The starting design is an 89-residue helical minibinder, modelled against a surface formed mostly by loops on a HIT family protein from Actinomycetes.

Target sequence: MTPEPPADCPFCQILAGRAPAHIITEWSDAIAIVPLRPCSPTHRLVIPRVHVKDVREDLDVTTATVRRAIELALDTGADFQLIANTGPDAEQTVDHAHLHVIGREAGDGLNLWPQRNKQPTTEGSAASWRRQQKAAR

Starting binder sequence: SKEDQEIAEETVEVFDEALEKFFKKLRKAKKAGASPSEASQKAREVFIQEMKNKQITDDVLENLKNIAEKLKNVPAGKKLKLYLLIRYQ

Computed backbone of the complex, before any changes:
Amino acid sequence: MTPEPPADCPFCQILAGRAPAHIITEWSDAIAIVPLRPCSPTHRLVIPRVHVKDVREDLDVTTATVRRAIELALDTGADFQLIANTGPDAEQTVDHAHLHVIGREAGDGLNLWPQRNKQPTTEGSAASWRRQQKAAR
Amino acid sequence: SKEDQEIAEETVEVFDEALEKFFKKLRKAKKAGASPSEASQKAREVFIQEMKNKQITDDVLENLKNIAEKLKNVPAGKKLKLYLLIRYQ
Repeated sequence: MTPEPPADCPFCQILAGRAPAHIITEWSDAIAIVPLRPCSPTHRLVIPRVHVKDVREDLDVTTATVRRAIELALDTGADFQLIANTGPDAEQTVDHAHLHVIGREAGDGLNLWPQRNKQPTTEGSAASWRRQQKAAR
Repeated sequence: SKEDQEIAEETVEVFDEALEKFFKKLRKAKKAGASPSEASQKAREVFIQEMKNKQITDDVLENLKNIAEKLKNVPAGKKLKLYLLIRYQ
């Protein structure tokens, strides 16, 4: 028995053929699209056909989706970043798991990972990670 | 407000018209032998151009986000929010 997908999921609408998308590649378990507002000419989204909220919900779905994202990236022959925005604090805006694939080259002007920043001294997510580290010892 | 609801309804009509043009172009390109990627690319270009022709700019989109949130319990506002999420994919 499968759970019902959310009624207002834009990726489910694309997968159902009811919303616009530029589909690059289709697989039995995922699609690759060009996002409507890409950060670069190489920016792609790889989206599982199964509706899961994010990469945490079903690790088998996540693993299959990562495989497809890497397959897509390998076809280009370029260096790339693979990014999963997970949760609203990590800027996830669509509650359907998806992976960003962004090709990189020297001088491309993309700043997806700020350099030279000092580590912030904030509560919340950082505190969670510190507790996990202590438990693993 | 009534003014916000009217804006949302009119904008939803623009999105619906753009979607109709998208699917018409998609079908036409497929019939002409385009691959799925080529057909969807051409159809999306039509969708984007229609949105631009109706003056849906980045500034307009930002205002529409606020309207959709204010109207989240009304059908027009819910549909507007869905279309904005599709636009920001």

All structures and outcomes described here are computed predictions, and none comes from an experiment.

Binder helix 1 lays Leu19, Phe22 and Phe23 over the target loop running from Gly17 to Pro20. Helix 2 follows the target from Pro20 to Ile23 and reaches across to a second loop, which holds Leu36 and Arg37. From helix 3, Asp58 forms a salt bridge with that arginine, while helix 4 and the binder's last residue span the surface between this second loop and target Pro10 and Phe11. Each design below is made from, and compared with, the best one so far, called the reference.

Grafting S40V onto the starting design is predicted to loosen its grip on the target. Ser40, in binder helix 2, rests against target His22 and hydrogen bonds to the backbone of Ile23. With valine, the binder cannot be placed reliably. Valine has no hydroxyl and branches close to the backbone, so it may both forfeit the bond and crowd the site.

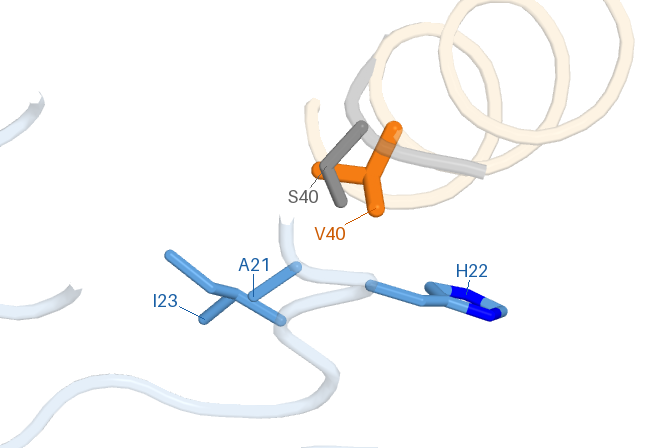
S40V is laid onto the earlier design's pose, with the old side chain in gray, the new one in orange, and target Ala21, His22 and Ile23 in blue. These views use one predicted model apiece and draw its polar contacts as dashes; the description keeps to bonds found in a majority of the models.

If S37M+R44L is made, predicted binding is comparable to that of the reference. Both helix 2 replacements exchange hydrogen bonds for nonpolar contact. Binder Ser37 bonds to the backbone of target Ile23, whereas methionine leans on Ile24. Binder Arg44 bonds to the backbone of target Val34 and Pro35; leucine cannot, but it stays against Ala21, His22 and Leu36 and adds Pro20. Binder Arg87 also draws away from target Leu36 and Arg37. Gains and losses may cancel, and the pair is not kept.

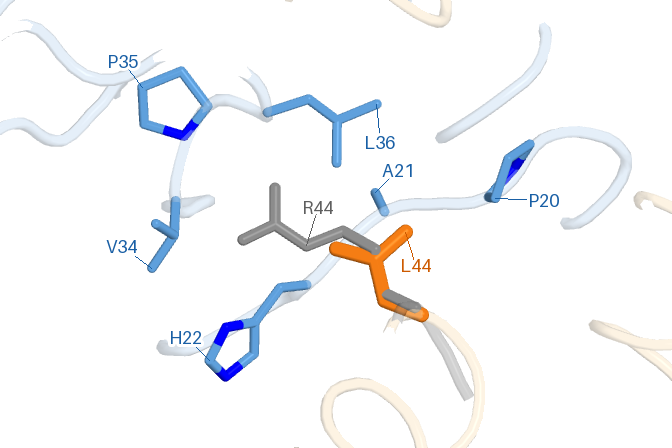
R44L is shown between target Pro20 to His22 and Val34 to Leu36.

Q89F yields a binder expected to grip the target less firmly than the reference. Gln89, the binder's final residue, lies against target Phe11 and Leu36. Such neighbours might seem to invite an aromatic ring, yet no dependable pose emerges. The rigid ring may be too bulky for the space available.

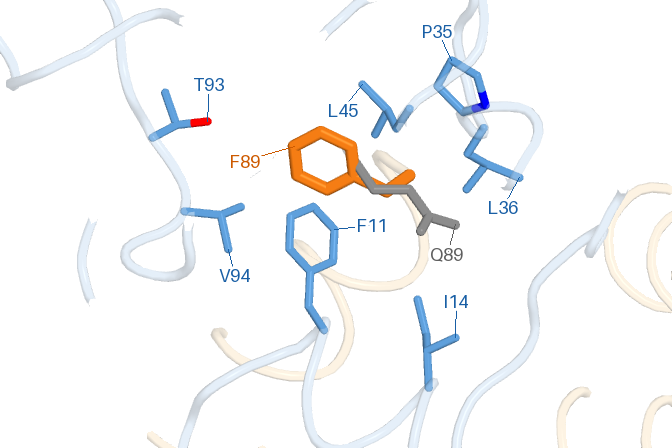
Q89F is laid onto the earlier design's pose near target Phe11, Pro35 and Leu36.

Against the target, the L85Y form is predicted to perform worse than the reference. Leu85, in binder helix 4, covers target Pro10, an aliphatic side chain meeting a nonpolar ring. Tyrosine is longer and ends in a hydroxyl, which may suit this patch poorly, although the variant's placement is too uncertain to tell. The starting design remains the reference.

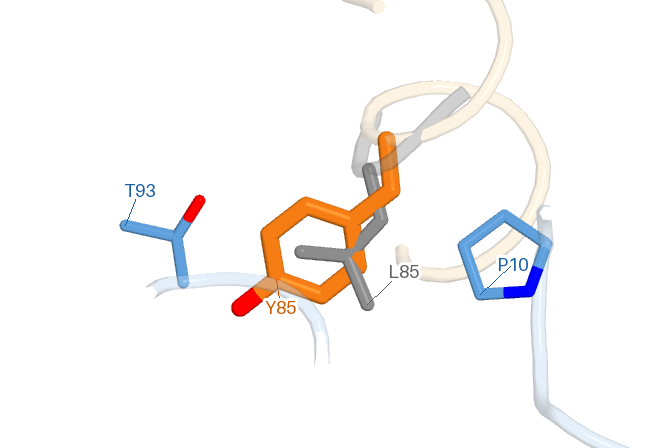
L85Y is shown beside target Pro10 and Thr93.

Introducing R87L into the reference greatly improves its predicted grip. Arg87, in binder helix 4, touches target Leu36 but also holds its positive charge near that of target Arg37. Leucine only grazes these residues, so the gain probably owes more to relief of repulsion than to packing by the new side chain. Nearby, binder Phe47 now meets target Leu36 and binder Gln89 bonds to that residue's backbone, while binder Arg44 loses its bond to target Val34. This design becomes the reference.

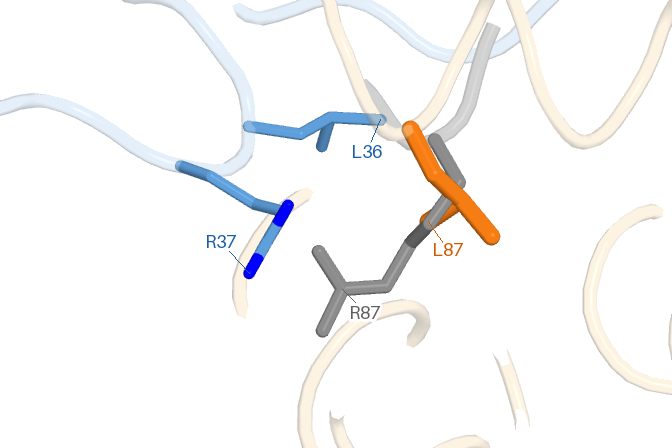
R87L is shown facing target Leu36 and Arg37.

If L85G is made, binding is expected to be poorer. Without a side chain, binder position 85 no longer covers target Pro10 and merely brushes it and Val94. New contacts from binder Leu82 to target Cys9 and from binder Ile86 to target Ala19 apparently do not compensate, and glycine also tends to destabilize helices. Together with the tyrosine result, this suggests a preference for a medium-sized nonpolar residue, and Leu85 stays.

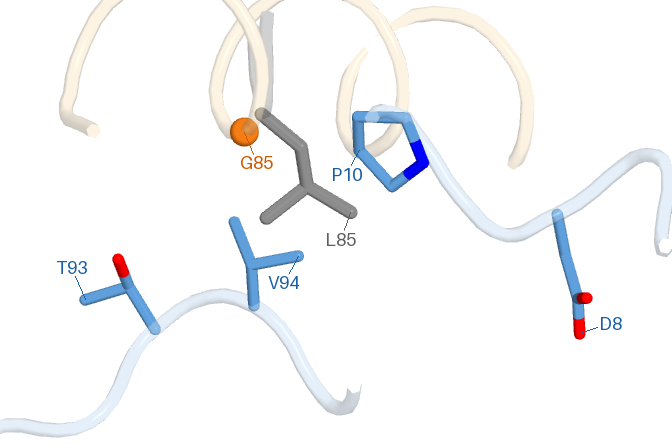
L85G is shown with target Asp8, Pro10, Thr93 and Val94.

R44Q+Q89S yields a binder predicted to hold the target more firmly than the reference. At binder position 44, glutamine gives up arginine's hydrogen bond to the backbone of target Pro35, retains His22 and Leu36, and adds Pro20 and Ala21. At the binder's end, serine keeps contact with target Phe11 but drops the contacts with Pro35 and Leu45 and the backbone bond to Leu36. A neutral residue fitting closely at position 44 may outweigh the lost bonds, but neither replacement can be credited alone. Both are carried forward.

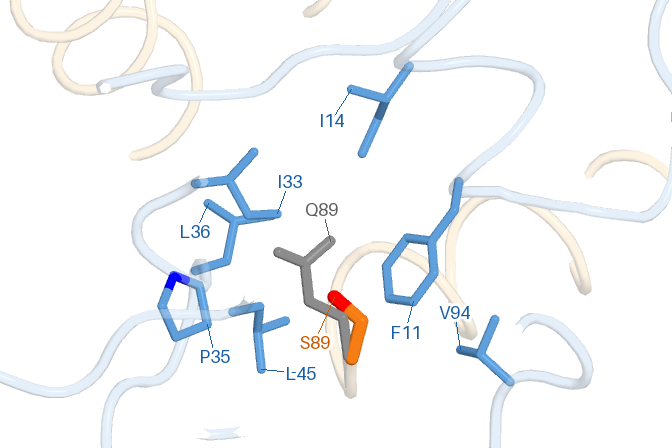
Q89S is shown among target residues including Phe11, Pro35, Leu36 and Leu45.

The L87W form performs worse in the predictions than the new reference. There, binder Leu87 sits against target Leu36. Tryptophan lies against target Arg37 instead, and binder Gln44 loses touch with target Pro20. The large indole probably cannot occupy the place beside Leu36 that a compact side chain can, and it is set aside.

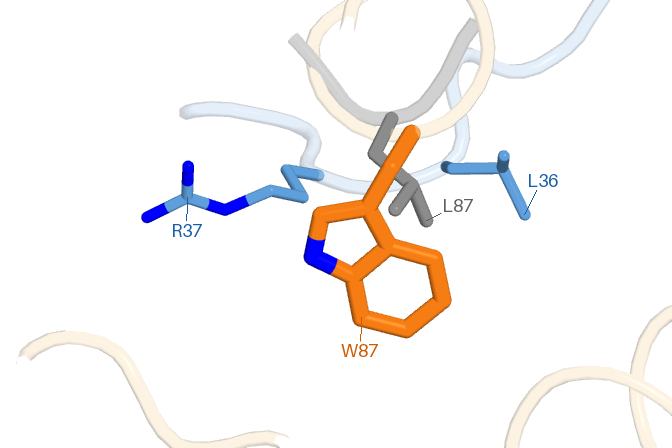
L87W is shown next to target Leu36 and Arg37.

Grafting L87I onto the reference improves its computed grip. Where binder Leu87 engages only target Leu36, isoleucine engages Arg37 as well. The two side chains are uncharged isomers, so shape is the likely cause: branching nearer the backbone may present nonpolar surface to both neighbours at once. Ile87 joins Gln44 and Ser89 in the reference.

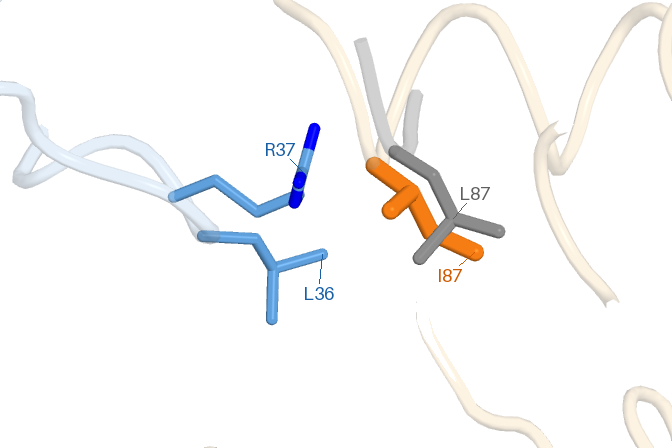
L87I is shown alongside target Leu36 and Arg37.

With Q44D+D58E, binding is predicted to be far poorer. Binder Gln44 spans target Pro20, Ala21, His22 and Leu36. The shorter aspartate hydrogen bonds to the backbone of target Ala21 and His22 but abandons Pro20 and Leu36. Binder Ile87 also loses Leu36, and binder Phe22 loses Ala21, although the backbone of binder Ser37 gains a bond to His22. Because binder Glu58 preserves the salt bridge to target Arg37, suspicion falls on position 44, where a partly buried charge could be costly, but the two effects are not separated. Neither replacement is kept.

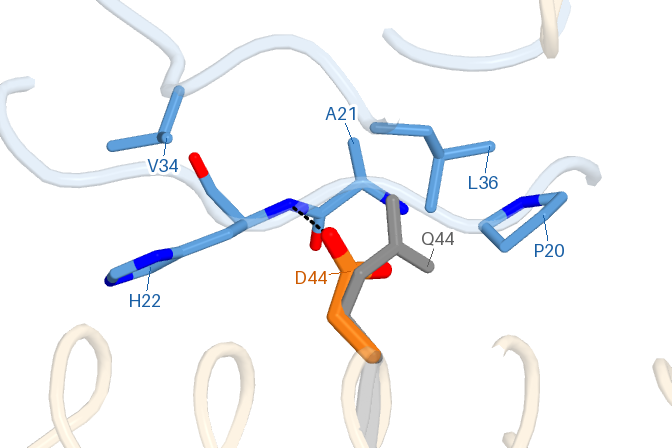
Q44D is shown near target Pro20, Ala21, His22 and Leu36, with the old binder laid onto the new pose.

F23N gives a binder expected to grip about as firmly as the reference. Phe23, in binder helix 1, lies on target Gly17 and Arg18, whereas asparagine makes no lasting contact with the target. Elsewhere, the backbone of binder Ser37 gains a hydrogen bond to target His22. The ring seems to contribute little despite touching the target, and the reference is unchanged.

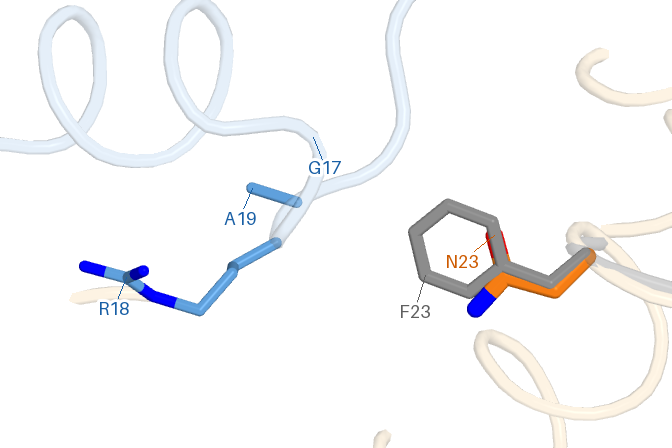
F23N is shown beside target Gly17, Arg18 and Ala19.

Against the target, the L19E form is modelled as on a par with the reference. Leu19, also in binder helix 1, meets target Ala19 and Pro20, and glutamate retains only the proline. Binder Phe23 picks up Ala19, while binder Gln44 and Ile86 slip off Pro20. The position may be exposed enough for the carboxylate to stay in water, but the replacement offers no advantage and is not adopted.

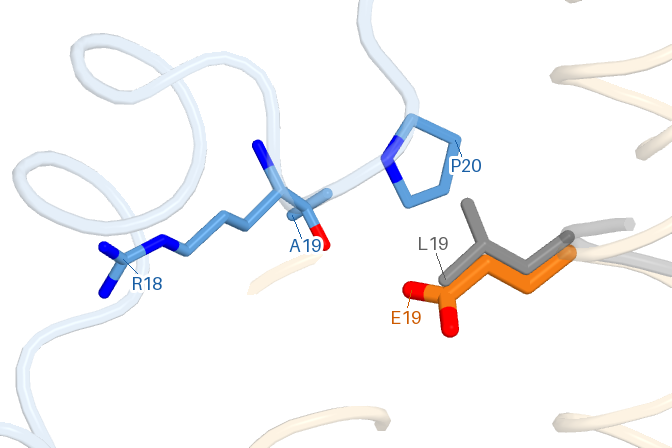
L19E is shown with target Arg18, Ala19 and Pro20.

Placing F22R in the reference severely loosens its predicted grip. Binder Phe22 sets its ring against target Pro20 and Ala21, and with arginine no trustworthy arrangement of the complex is found. Aromatic faces pair well with proline rings, and a flexible, charged side chain is probably a poor substitute. Adjacent positions on helix 1 can thus differ sharply in what they tolerate.

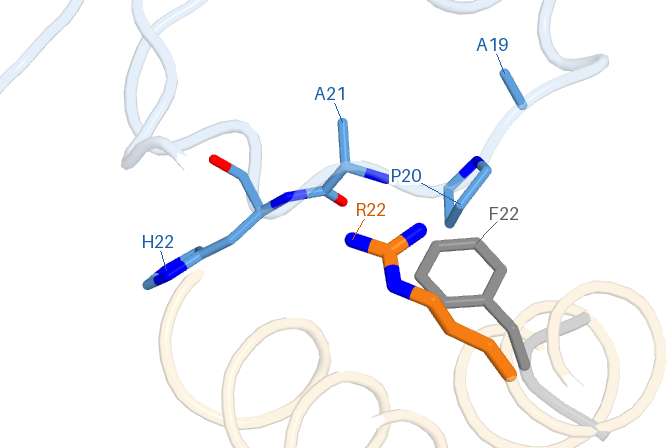
F22R is laid onto the earlier design's pose beside target Ala19 to His22.

If F23I is made, binding is expected to be comparable. Isoleucine only skims target Gly17, where binder Phe23 covers both Gly17 and Arg18. Binder Leu19 gains contact with target Arg18, and binder Phe47 parts from target Leu36. Since a polar and an aliphatic residue both serve here, position 23 appears peripheral. The reference keeps its phenylalanine.

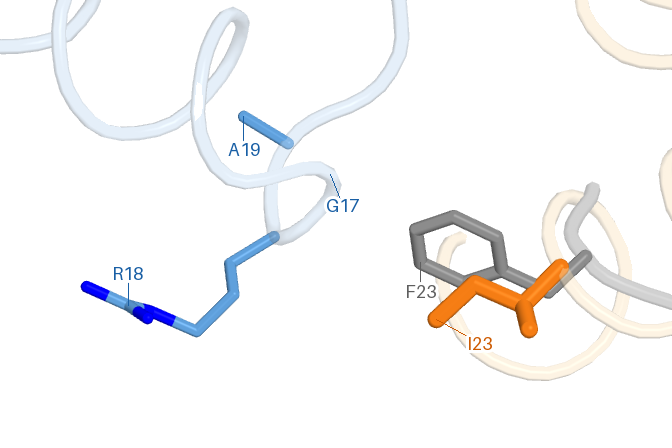
F23I is shown near target Gly17, Arg18 and Ala19.

I87E+Y88F yields a binder predicted to grip far less firmly than the reference. Binder Ile87 contacts target Leu36 and Arg37, and binder Tyr88 lies along that same arginine. Glutamate might appear a natural partner for it, but the variant settles into no reliable pose. A charge beside nonpolar Leu36 may be unfavorable, or the tyrosine hydroxyl may matter; the paired replacements leave this open.

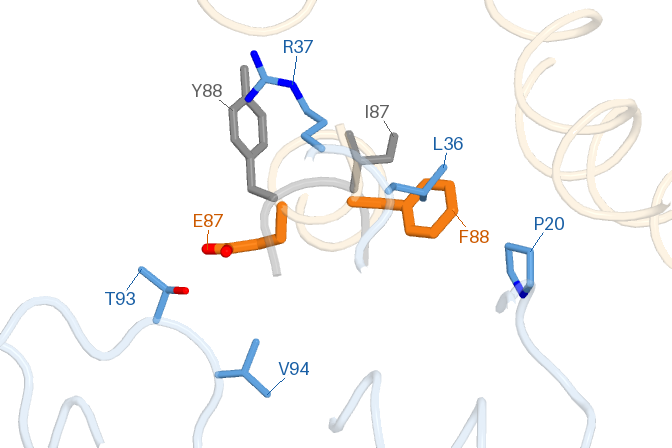
I87E+Y88F is laid onto the earlier design's pose near target Leu36, Arg37, Thr93 and Val94.

The I86F+S89Q form is computed to perform far worse than the reference. Binder Ile86 bridges target Pro10 and Pro20, while phenylalanine keeps Pro10 and trades Pro20 for Gln13, Ile14 and Ala19. Binder Gln89 keeps target Phe11 and recovers Pro35 and the backbone bond to Leu36. However, binder Leu85 loses target Thr93, and binder Tyr88 loses target Arg37. The larger side chains may displace helix 4, though neither can be blamed alone. New contacts need not mean a better fit, and the pair is dropped.

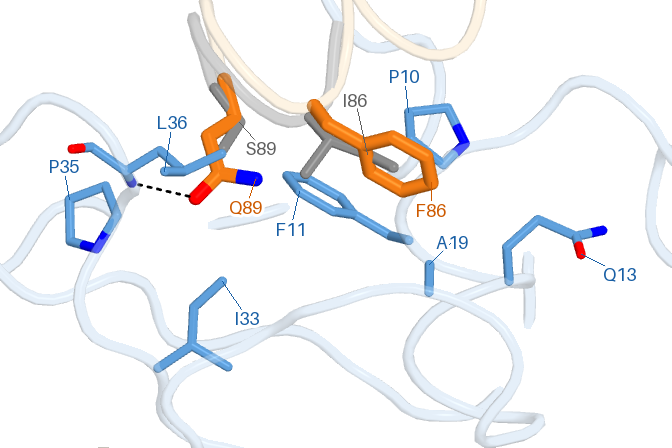
I86F+S89Q is shown with target residues including Pro10, Phe11, Gln13, Pro35 and Leu36.

Grafting S40Q onto the reference greatly weakens its modelled hold. Like binder Ser40, glutamine touches target His22 and bonds to the backbone of Ile23, and it also presses against Ile23. Meanwhile binder Phe22 loses target Ala21, and binder Gln44 loses target Pro20. These modest changes do not fully explain so large an effect. As valine is also unfavorable, the simplest inference is that helix 2 needs a small residue here to lie close to the target.

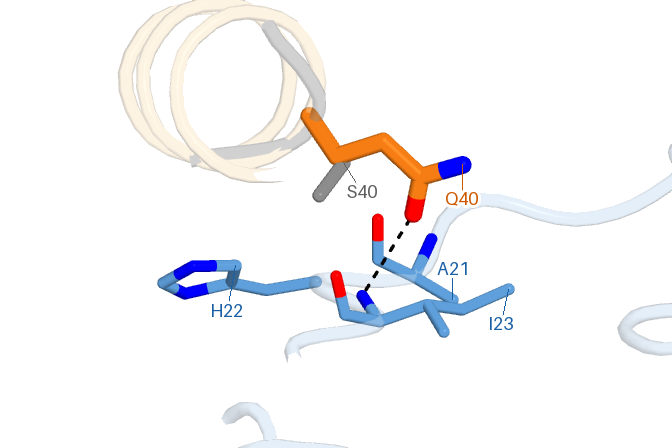
S40Q is shown against target Ala21, His22 and Ile23.

If S37N is made, predicted binding stays about the same. In the reference, binder Ser37 rests on target Ile24. Asparagine preserves that contact and adds a hydrogen bond to target His22. An exposed bond often gains little because it replaces bonds to water, which may be the case here, and serine is retained.

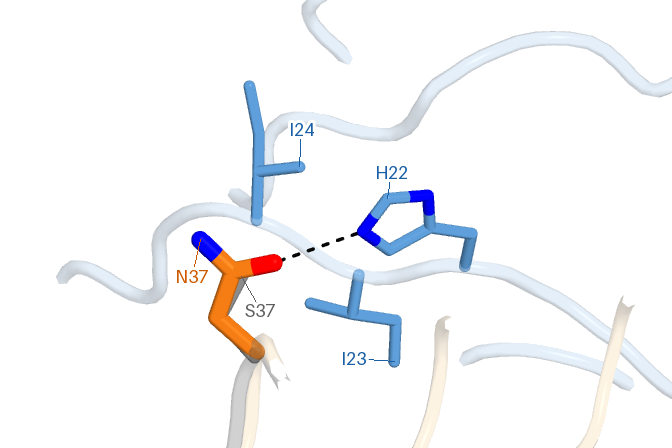
S37N is shown beside target His22, Ile23 and Ile24.

The best design overall differs from the start by R44Q+R87I+Q89S. It is predicted to bind far better than the starting design, and its interface is modelled with confidence.

Final binder sequence: SKEDQEIAEETVEVFDEALEKFFKKLRKAKKAGASPSEASQKAQEVFIQEMKNKQITDDVLENLKNIAEKLKNVPAGKKLKLYLLIIYS

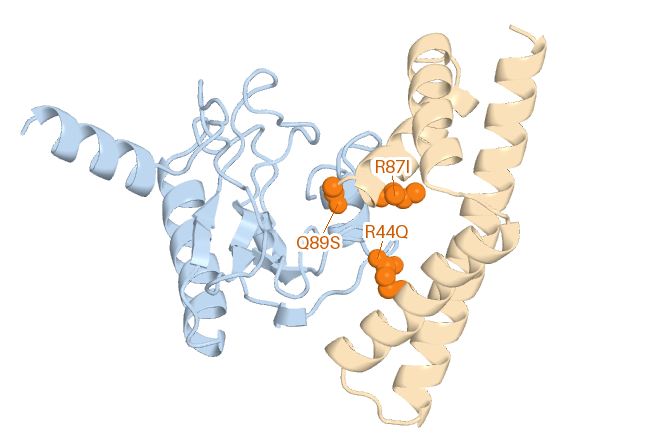
The whole final complex is shown with the target in pale blue, the binder in pale orange, and the side chains changed by R44Q+R87I+Q89S as orange spheres.

For this target, the predictions favor closely fitting, mostly uncharged side chains around Pro10, Pro20, His22 and Leu36. On the binder, that means aromatic Phe22 against target Pro20, small Ser40 bonding to the backbone of target Ile23, and medium-sized aliphatic Leu85 over target Pro10. Binder position 87 does best with a compact nonpolar residue beside target Leu36 and Arg37, isoleucine ranking above leucine. Paired replacements also support, less directly, neutral Gln44, aliphatic Ile86 and small Ser89. Binder Asp58 and Tyr88 flank the target arginine, although neither is tested alone, while binder positions 19, 23 and 37 tolerate the alternatives tried.

The predictions disfavor arginine at binder positions 22 and 87, larger side chains at 40, glycine at 85, and bulky rings at 85, 87 and 89. Acidic residues at 44 and 87 and a ring at 86 are probably also best avoided. Across these designs, suitable size, shape and charge are better guides to predicted binding than added hydrogen bonds.